The starting design was a helical minibinder of 73 residues, modelled with its first and third helices against a mostly helical face of a polymerase beta nucleotidyltransferase domain-containing protein from the unclassified Parcubacteria group.

Target sequence: MLNLNKVKPKIEEMAKKYNLNFMVVFGSRISGLVHKKSDVDLAYSAKRPLDYQKEYELICELRRVLNLEPKVEIELVNLDNAPPLLSKEVAFKGKLLAEITPRSFVYFQLYAFKLFVEAKPLFALRDKFIAQNL

Starting binder: DEDEDRRLFNELYSAMLAFYRRNEANGYSEEYLSEFAEEIRAPRRKFEESGGRVDDDDLRSMMAILIRFALRQ

Computed backbone of the complex, before any changes:
Amino acid sequence: MLNLNKVKPKIEEMAKKYNLNFMVVFGSRISGLVHKKSDVDLAYSAKRPLDYQKEYELICELRRVLNLEPKVEIELVNLDNAPPLLSKEVAFKGKLLAEITPRSFVYFQLYAFKLFVEAKPLFALRDKFIAQNL
Amino acid sequence: DEDEDRRLFNELYSAMLAFYRRNEANGYSEEYLSEFAEEIRAPRRKFEESGGRVDDDDLRSMMAILIRFALRQ
């Protein structure tokens, strides 16, 4: 089981090094030990875009800090360009590991919240279409 | 800061009120609407009693209220 209290100081140090706004863990790994196989899903927002080399370096350092077994895969998601469904999953189900820019995670959660609220017009359109086909 | 707190609270609370009005117009039950209205009174009261201050946990709690009700539709 991932111990958030032990890893947070190291993740904060890494987030400062890579100019991140915040880093979040999400997905099945945070739901505990009930899964047969779990990858580690991490998400970040950055003050400046990370190029491929920087992102690869960040993944390598994360593996070391988290002391992950070789078979465990890290998926690292850049939230600055993530699709709406993934953004909502991270915002609503993720756990904050590090926050460098004050309030940056709650601002991201508000963005995802607005996406969630705005999806309701799609339900109304669907209902109108159904009614027309009766 | 205090201006930021007010902007964030107002933005979120306005979204919650818009959600209420939309569901009212769509004919959701008085019980459902009354329950939602009751749930959002506590965050509003806390914001007012604190002189317009809100922390991140308060904002997250408000979002959770709306999400919980939206998922009950």

Binder Glu4, Asp5 and Asp56 formed salt bridges with target Arg103. Binder Leu8, Leu12, Ala15, Leu59, Met63 and Leu66 lined a largely nonpolar strip running from target Val106 to Phe113, while Ile67 and Ala70 reached target Phe92 and Phe116. Below, residues numbered up to 73 are the binder's, and higher numbers are the target's.

All structures and effects reported here came from computation, not from an assay. Each step was compared with the reference, the best design up to that point.

The first step, Leu8 to Phe with Leu66 to Lys, sharply reduced predicted binding. Leu8 had rested on target Arg103 and Tyr107, and Leu66 on Phe113, but the variant could not be placed reliably. Extra bulk at one site or a charge beside an aromatic ring at the other may have been responsible.

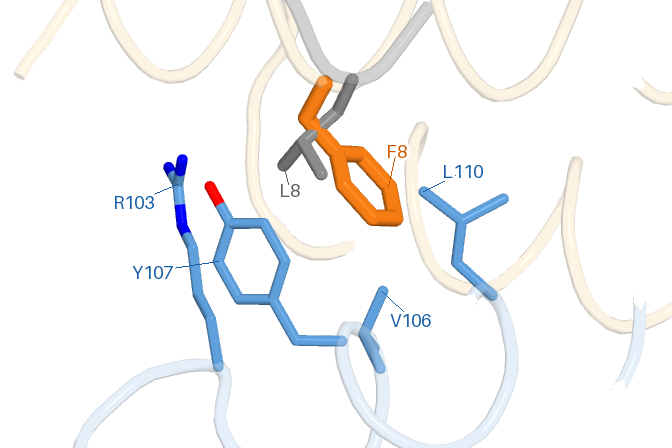
Leu8 to Phe near target Arg103, Val106, Tyr107 and Leu110, with the old side chain gray, the new one orange and target residues blue. The close-ups each come from a single predicted structure, whose polar contacts are dashed; the description keeps to bonds found in a majority of the models.

If Leu12 to Asp and Met63 to Leu were made together, binding would probably be severely compromised. Both original residues had packed against target Leu110 and Phe113, and no dependable pose remained. Burying a carboxylate on that oily surface was a plausible cause, although it was not tested alone.

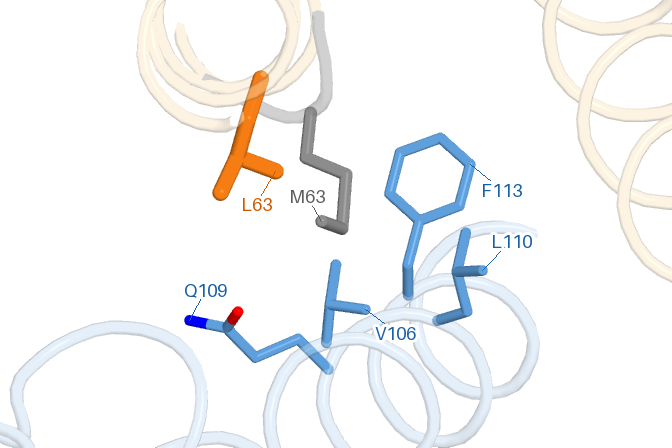
Met63 to Leu, overlaid on the earlier pose, with target Val106, Gln109, Leu110 and Phe113.

For Glu4 to Arg with Ala70 to Asp, the likely result was worse binding. Glu4 had paired with target Arg103 and hydrogen-bonded to Tyr107, whereas the like-charged arginine only grazed Arg103. Position 70 moved from Phe116 to Phe92 as the pose shifted, and Leu12 lost Phe113. Either charge change could have contributed.

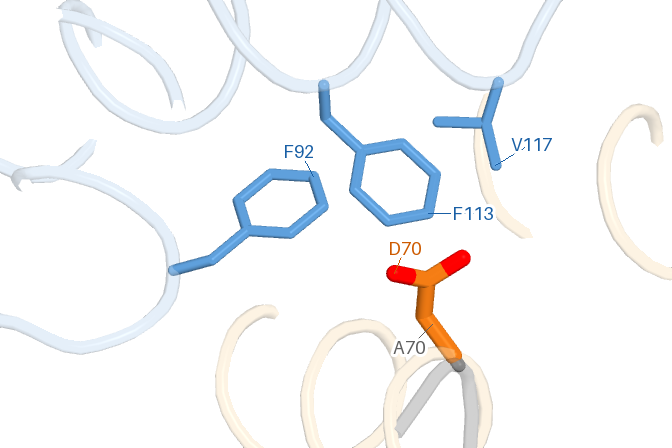
Ala70 to Asp in the new pose, with target Phe92, Phe113 and Val117.

The Ala70 to Tyr variant was predicted to bind more tightly, and it became the reference. Near the end of the third helix, alanine had touched only target Phe116, but tyrosine spanned Phe92, Phe113 and Val117. The binder shifted, bringing Phe19 onto Phe113 and Leu59 onto Arg103. The broader nonpolar packing apparently outweighed the loss of Glu4's contacts with Arg103 and Tyr107.

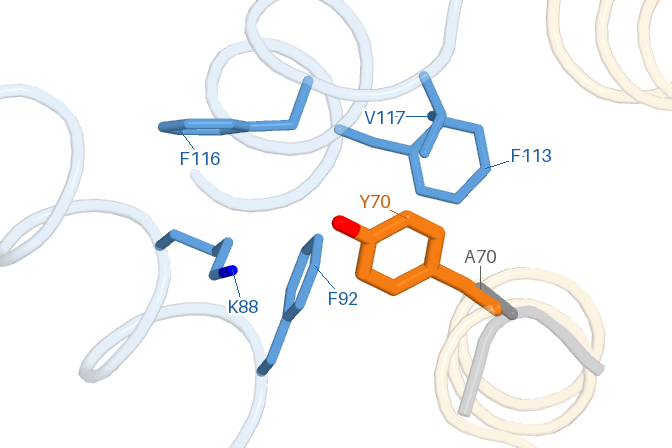
Ala70 to Tyr in the new pose, with target Lys88, Phe92, Phe113, Phe116 and Val117.

Swapping Leu12 to Ala and Leu59 to Pro greatly weakened predicted binding and left the pose uncertain. Leu12 had been only skimming target Leu110, while Leu59 lay against Arg103. Proline cannot donate a backbone hydrogen bond and may have distorted the third helix, though the smaller side chain at 12 could also have mattered.

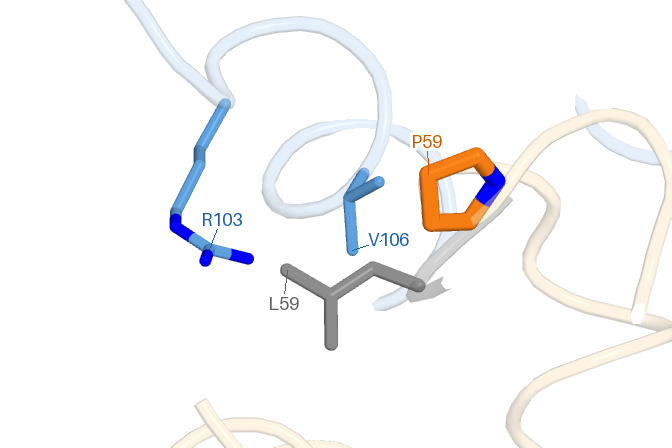
Leu59 to Pro beside target Arg103 and Val106.

With Ala15 to Ser and Val54 to Gln, binding would probably be untouched, so the reference stood. Alanine had brushed target Leu110 and Phe113, and serine instead hydrogen-bonded to Lys114 and Glu118. Such bonds may barely repay the water they displace. Loop position 54 held Arg103 through its backbone, a bond that glutamine preserved.

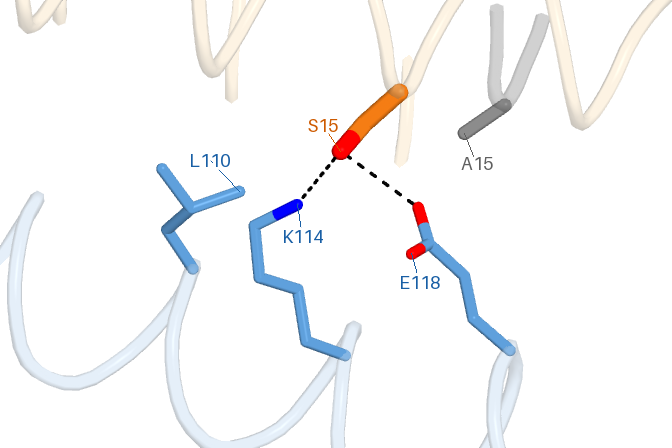
Ala15 to Ser with target Leu110, Lys114 and Glu118.

For Arg22 to Lys, the prediction was essentially no change, and the swap was not kept. Lysine retained the hydrogen bond to the backbone of target Val117 but gave up arginine's packing on that residue, suggesting that this packing contributed little.

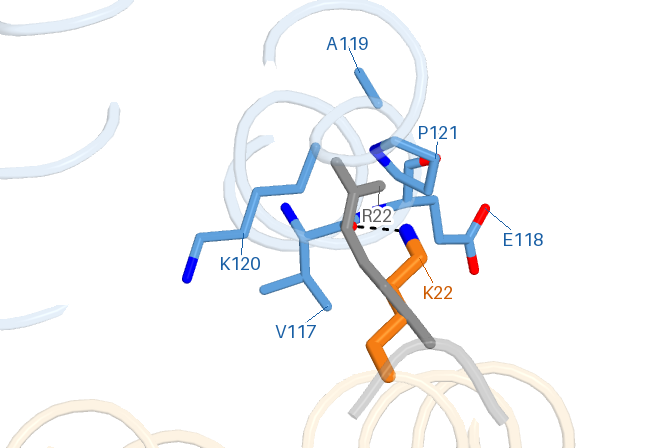
Arg22 to Lys beside the target segment from Val117 to Pro121.

The variant combining Leu8 to Asn and Leu66 to Val was expected to bind less tightly than the reference. Asn8 hydrogen-bonded to target Tyr107 but lacked leucine's packing on Arg103, while Val66 still met Phe113. The pose shifted, separating Phe19 from Phe113 and Arg22 from Val117. The new polar bond apparently did not make up for the lost packing.

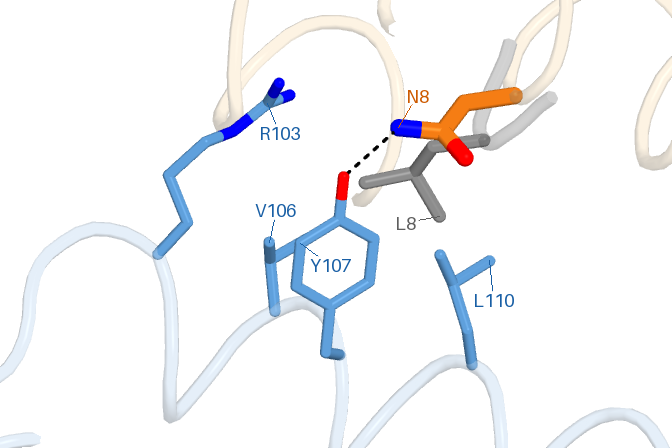
Leu8 to Asn with target Arg103, Val106, Tyr107 and Leu110.

Swapping Met63 to Val left predicted binding about where it was, and methionine stayed. From the middle of the third helix, methionine had reached target Val106, Gln109, Leu110 and Phe113, while the shorter valine kept only Val106 and Gln109. Leu8 and Leu59 gained packing on Val106, which perhaps compensated.

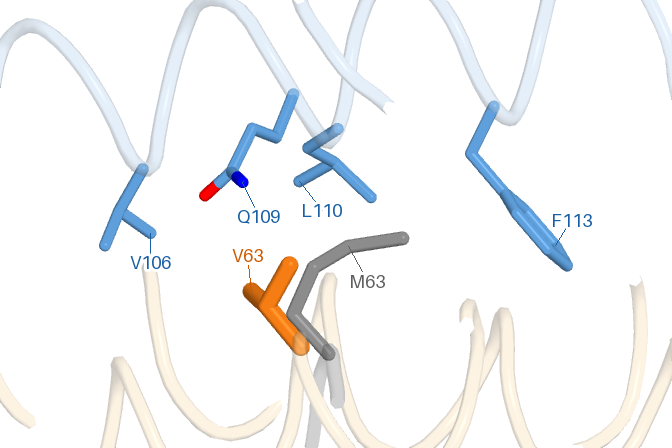
Met63 to Val with target Val106, Gln109, Leu110 and Phe113.

If Leu12 to Phe and Arg22 to Leu were introduced, binding would probably be improved, and this pair became the reference. Where leucine had skimmed target Leu110, Phe12 packed on Val106, Tyr107 and Leu110. Leu22 gave up the backbone hydrogen bond and scarcely reached Val117, but Phe19 now packed there. Asp5, Leu8 and Val54 lost contacts with Arg103. Greater nonpolar coverage may explain the gain, which could not be assigned to either swap.

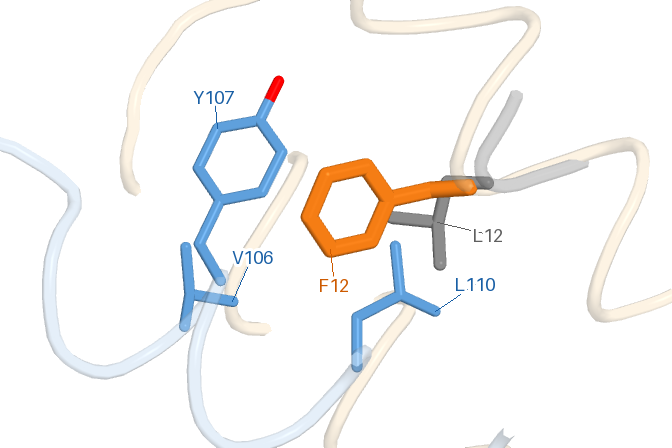
Leu12 to Phe in the new pose, with target Val106, Tyr107 and Leu110.

For Asp5 to Gln with Phe12 to Leu, the likely outcome was better binding, and both were carried forward. Asp5 had no stable partner by then, whereas Gln5 lay against target Arg103. The restored Leu12 held Val106 and Leu110, though not Tyr107, and Leu8 settled onto Arg103 and Val106. The ring at 12 was therefore dispensable: this reference differed from the Ala70 to Tyr design only by Gln5 and Leu22.

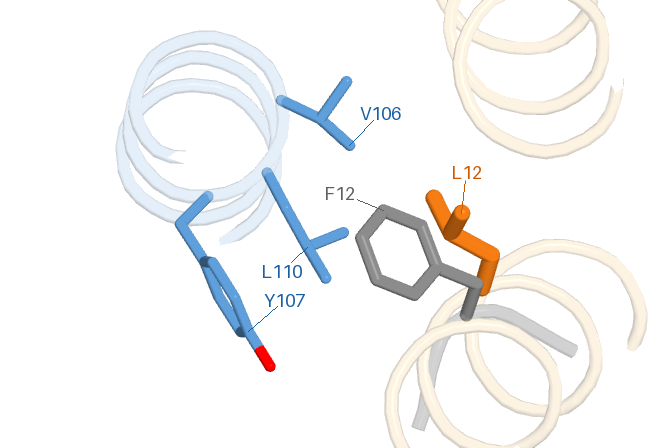
Phe12 to Leu with target Val106, Tyr107 and Leu110.

The variant with Leu8 to Tyr and Ile67 to Leu was predicted to bind far less tightly. Tyr8 kept target Arg103 and Tyr107 but lost Val106, and Leu67 kept Phe92 but lost Gln109. Leu12 also left Val106, Met63 left Phe113, and Tyr70 lost a hydrogen bond it had acquired with Lys88. Such widespread loosening suggested a poor shape fit at one or both sites.

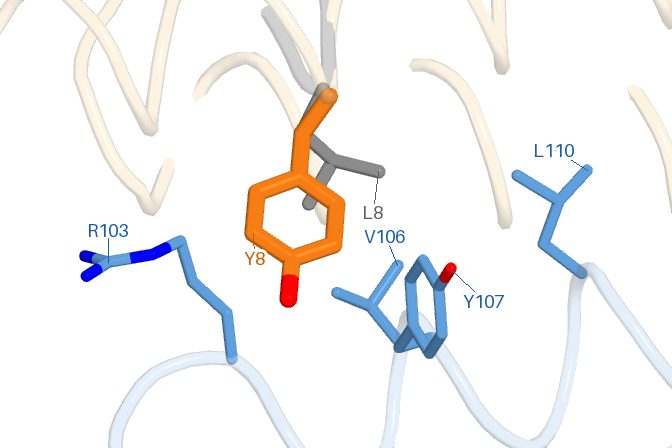
Leu8 to Tyr with target Arg103, Val106, Tyr107 and Leu110.

Swapping Leu22 to Tyr and Leu71 to Ala made little difference to predicted binding, and neither was adopted. Tyr22 exchanged a slight touch on target Val117 for packing on Lys120 and Pro121, while Ala71 dropped leucine's marginal contact with Phe92 and Lys93. Both positions seemed peripheral, although opposing effects could have cancelled.

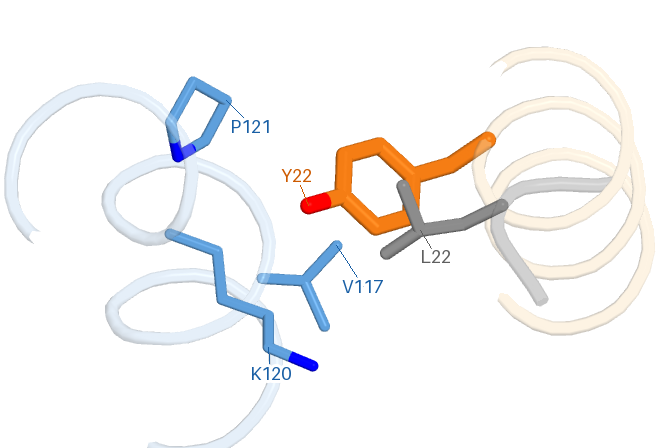
Leu22 to Tyr with target Val117, Lys120 and Pro121.

With Leu12 to Arg and Phe19 to Tyr, binding would probably be badly compromised. Leu12 had covered target Val106 and Leu110, and Phe19 had covered Phe113 and Val117, but the variant found no trustworthy pose. Both swaps brought polar groups to nonpolar surface, and the charge was arguably the costlier.

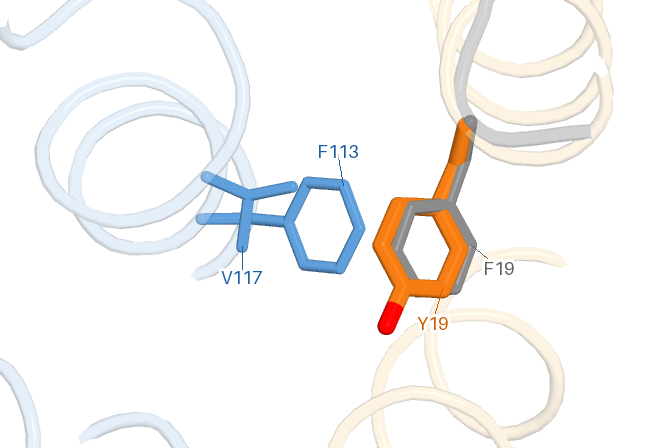
Phe19 to Tyr, overlaid on the earlier pose, with target Phe113 and Val117.

For Gln5 to Arg with Ala15 to Val, no real change in binding was predicted, and the reference was retained. Valine packed on target Leu110 and Phe113, where alanine had made little contact. Arg5 still lay on Arg103 but brought like charges together, and Leu8 and Leu12 lost Val106. These gains and losses may have balanced.

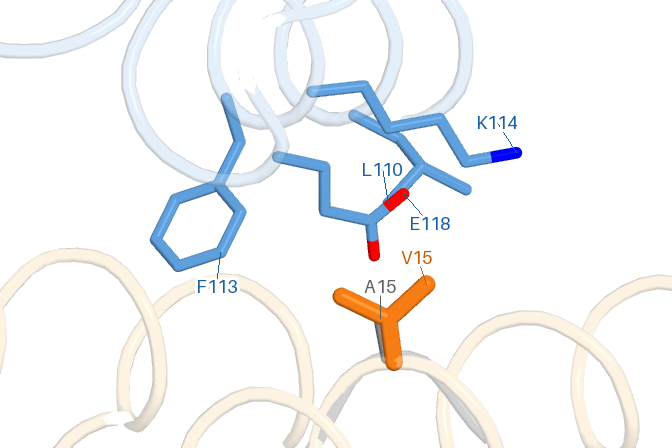
Ala15 to Val with target Leu110, Phe113, Lys114 and Glu118.

The variant carrying Leu59 to Phe and Leu66 to Gln was expected to bind more weakly. Phe59 kept target Arg103 and added Val106, which Met63 lost. Gln66 remained against Phe113, but its amide was plausibly a poorer partner for the ring than leucine had been. The two effects were not separated.

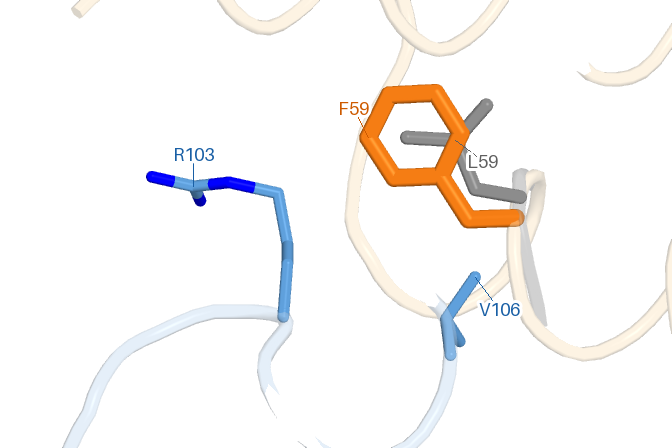
Leu59 to Phe beside target Arg103 and Val106.

Swapping Tyr70 to Glu left predicted binding roughly as it was, so tyrosine remained. Tyrosine had hydrogen-bonded to target Lys88 and packed on Lys88, Phe92 and Val117. Glutamate lay along Phe92, Phe113 and Phe116 and formed a salt bridge with Lys120. This site seemed to accept a charge when the side chain could reach a partner, which Asp70 had not done in the earlier design.

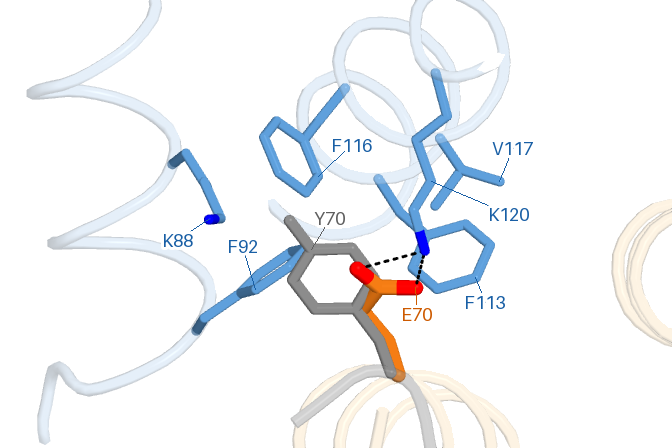
Tyr70 to Glu with target Lys88, Phe92, Phe113, Phe116, Val117 and Lys120.

If Leu12 to Trp were made, binding would probably be much weaker. Tryptophan kept target Leu110 but lost Val106. Asp56 also lost its packing on Arg103 and Tyr70 its bond to Lys88, despite new contacts around Phe113, Phe116 and Val117. Since phenylalanine had been accommodated here, the larger indole probably exceeded the available space.

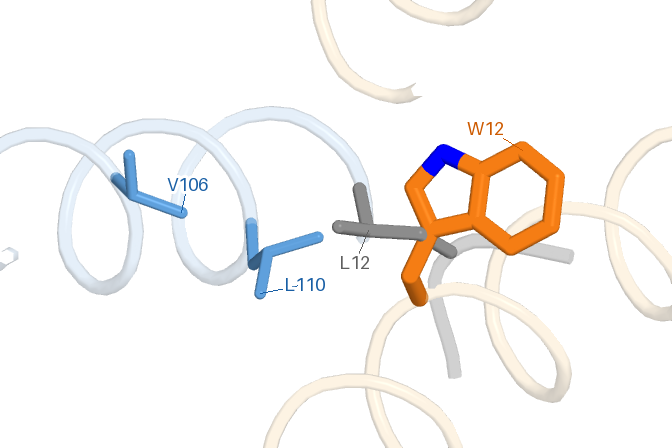
Leu12 to Trp beside target Val106 and Leu110.

For Leu66 to His, the likely result was far worse binding. Histidine still touched target Phe113, but Glu4 lost its salt bridge with Arg103, Leu12 left Val106 and Tyr70 lost its bond to Lys88. The local contact did not explain so large a drop, though a rigid, polar ring may have unsettled the helix packing.

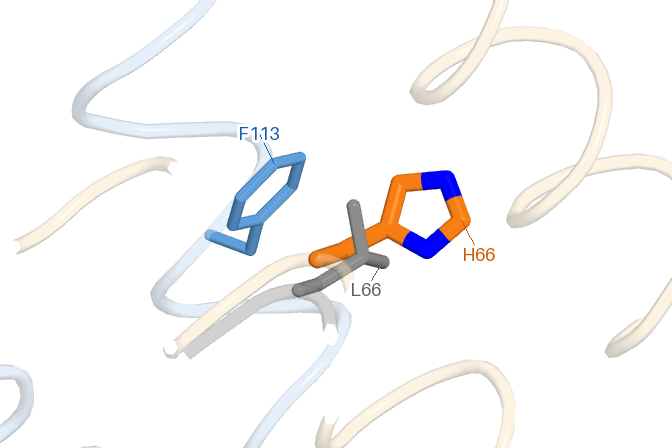
Leu66 to His beside target Phe113.

The best design overall carried Asp5 to Gln, Arg22 to Leu and Ala70 to Tyr. It had a confidently modelled interface and was predicted to bind far better than the start.

Final binder: DEDEQRRLFNELYSAMLAFYRLNEANGYSEEYLSEFAEEIRAPRRKFEESGGRVDDDDLRSMMAILIRFYLRQ

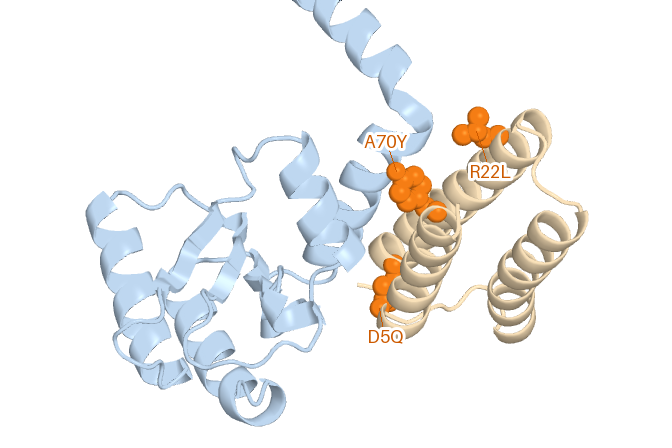
The final complex, with the target pale blue, the binder pale orange and side chains that differ from the start as orange spheres.

The predictions favored close nonpolar packing along target Val106, Tyr107, Leu110, Phe113 and Val117, supplied by binder Leu8, Leu12, Phe19, Met63 and Leu66. Position 12 suited leucine or phenylalanine, and 63 tolerated valine. Around target Phe92, they favored Ile67 and a long side chain at 70, either tyrosine reaching Lys88 or glutamate reaching Lys120. Target Arg103 was held by salt bridges from binder Glu4 and Asp56 and by packing from Gln5 and Leu59, while binder Arg60 paired with target Glu99. Binder positions 15, 22, 54 and 71 appeared permissive.

The clearest swaps to avoid were tryptophan at 12 and histidine at 66, each predicted to be very costly alone. Paired swaps also argued, less directly, against charge or alanine at 12, proline at 59, and any of the tested replacements for leucine at 8 or 66.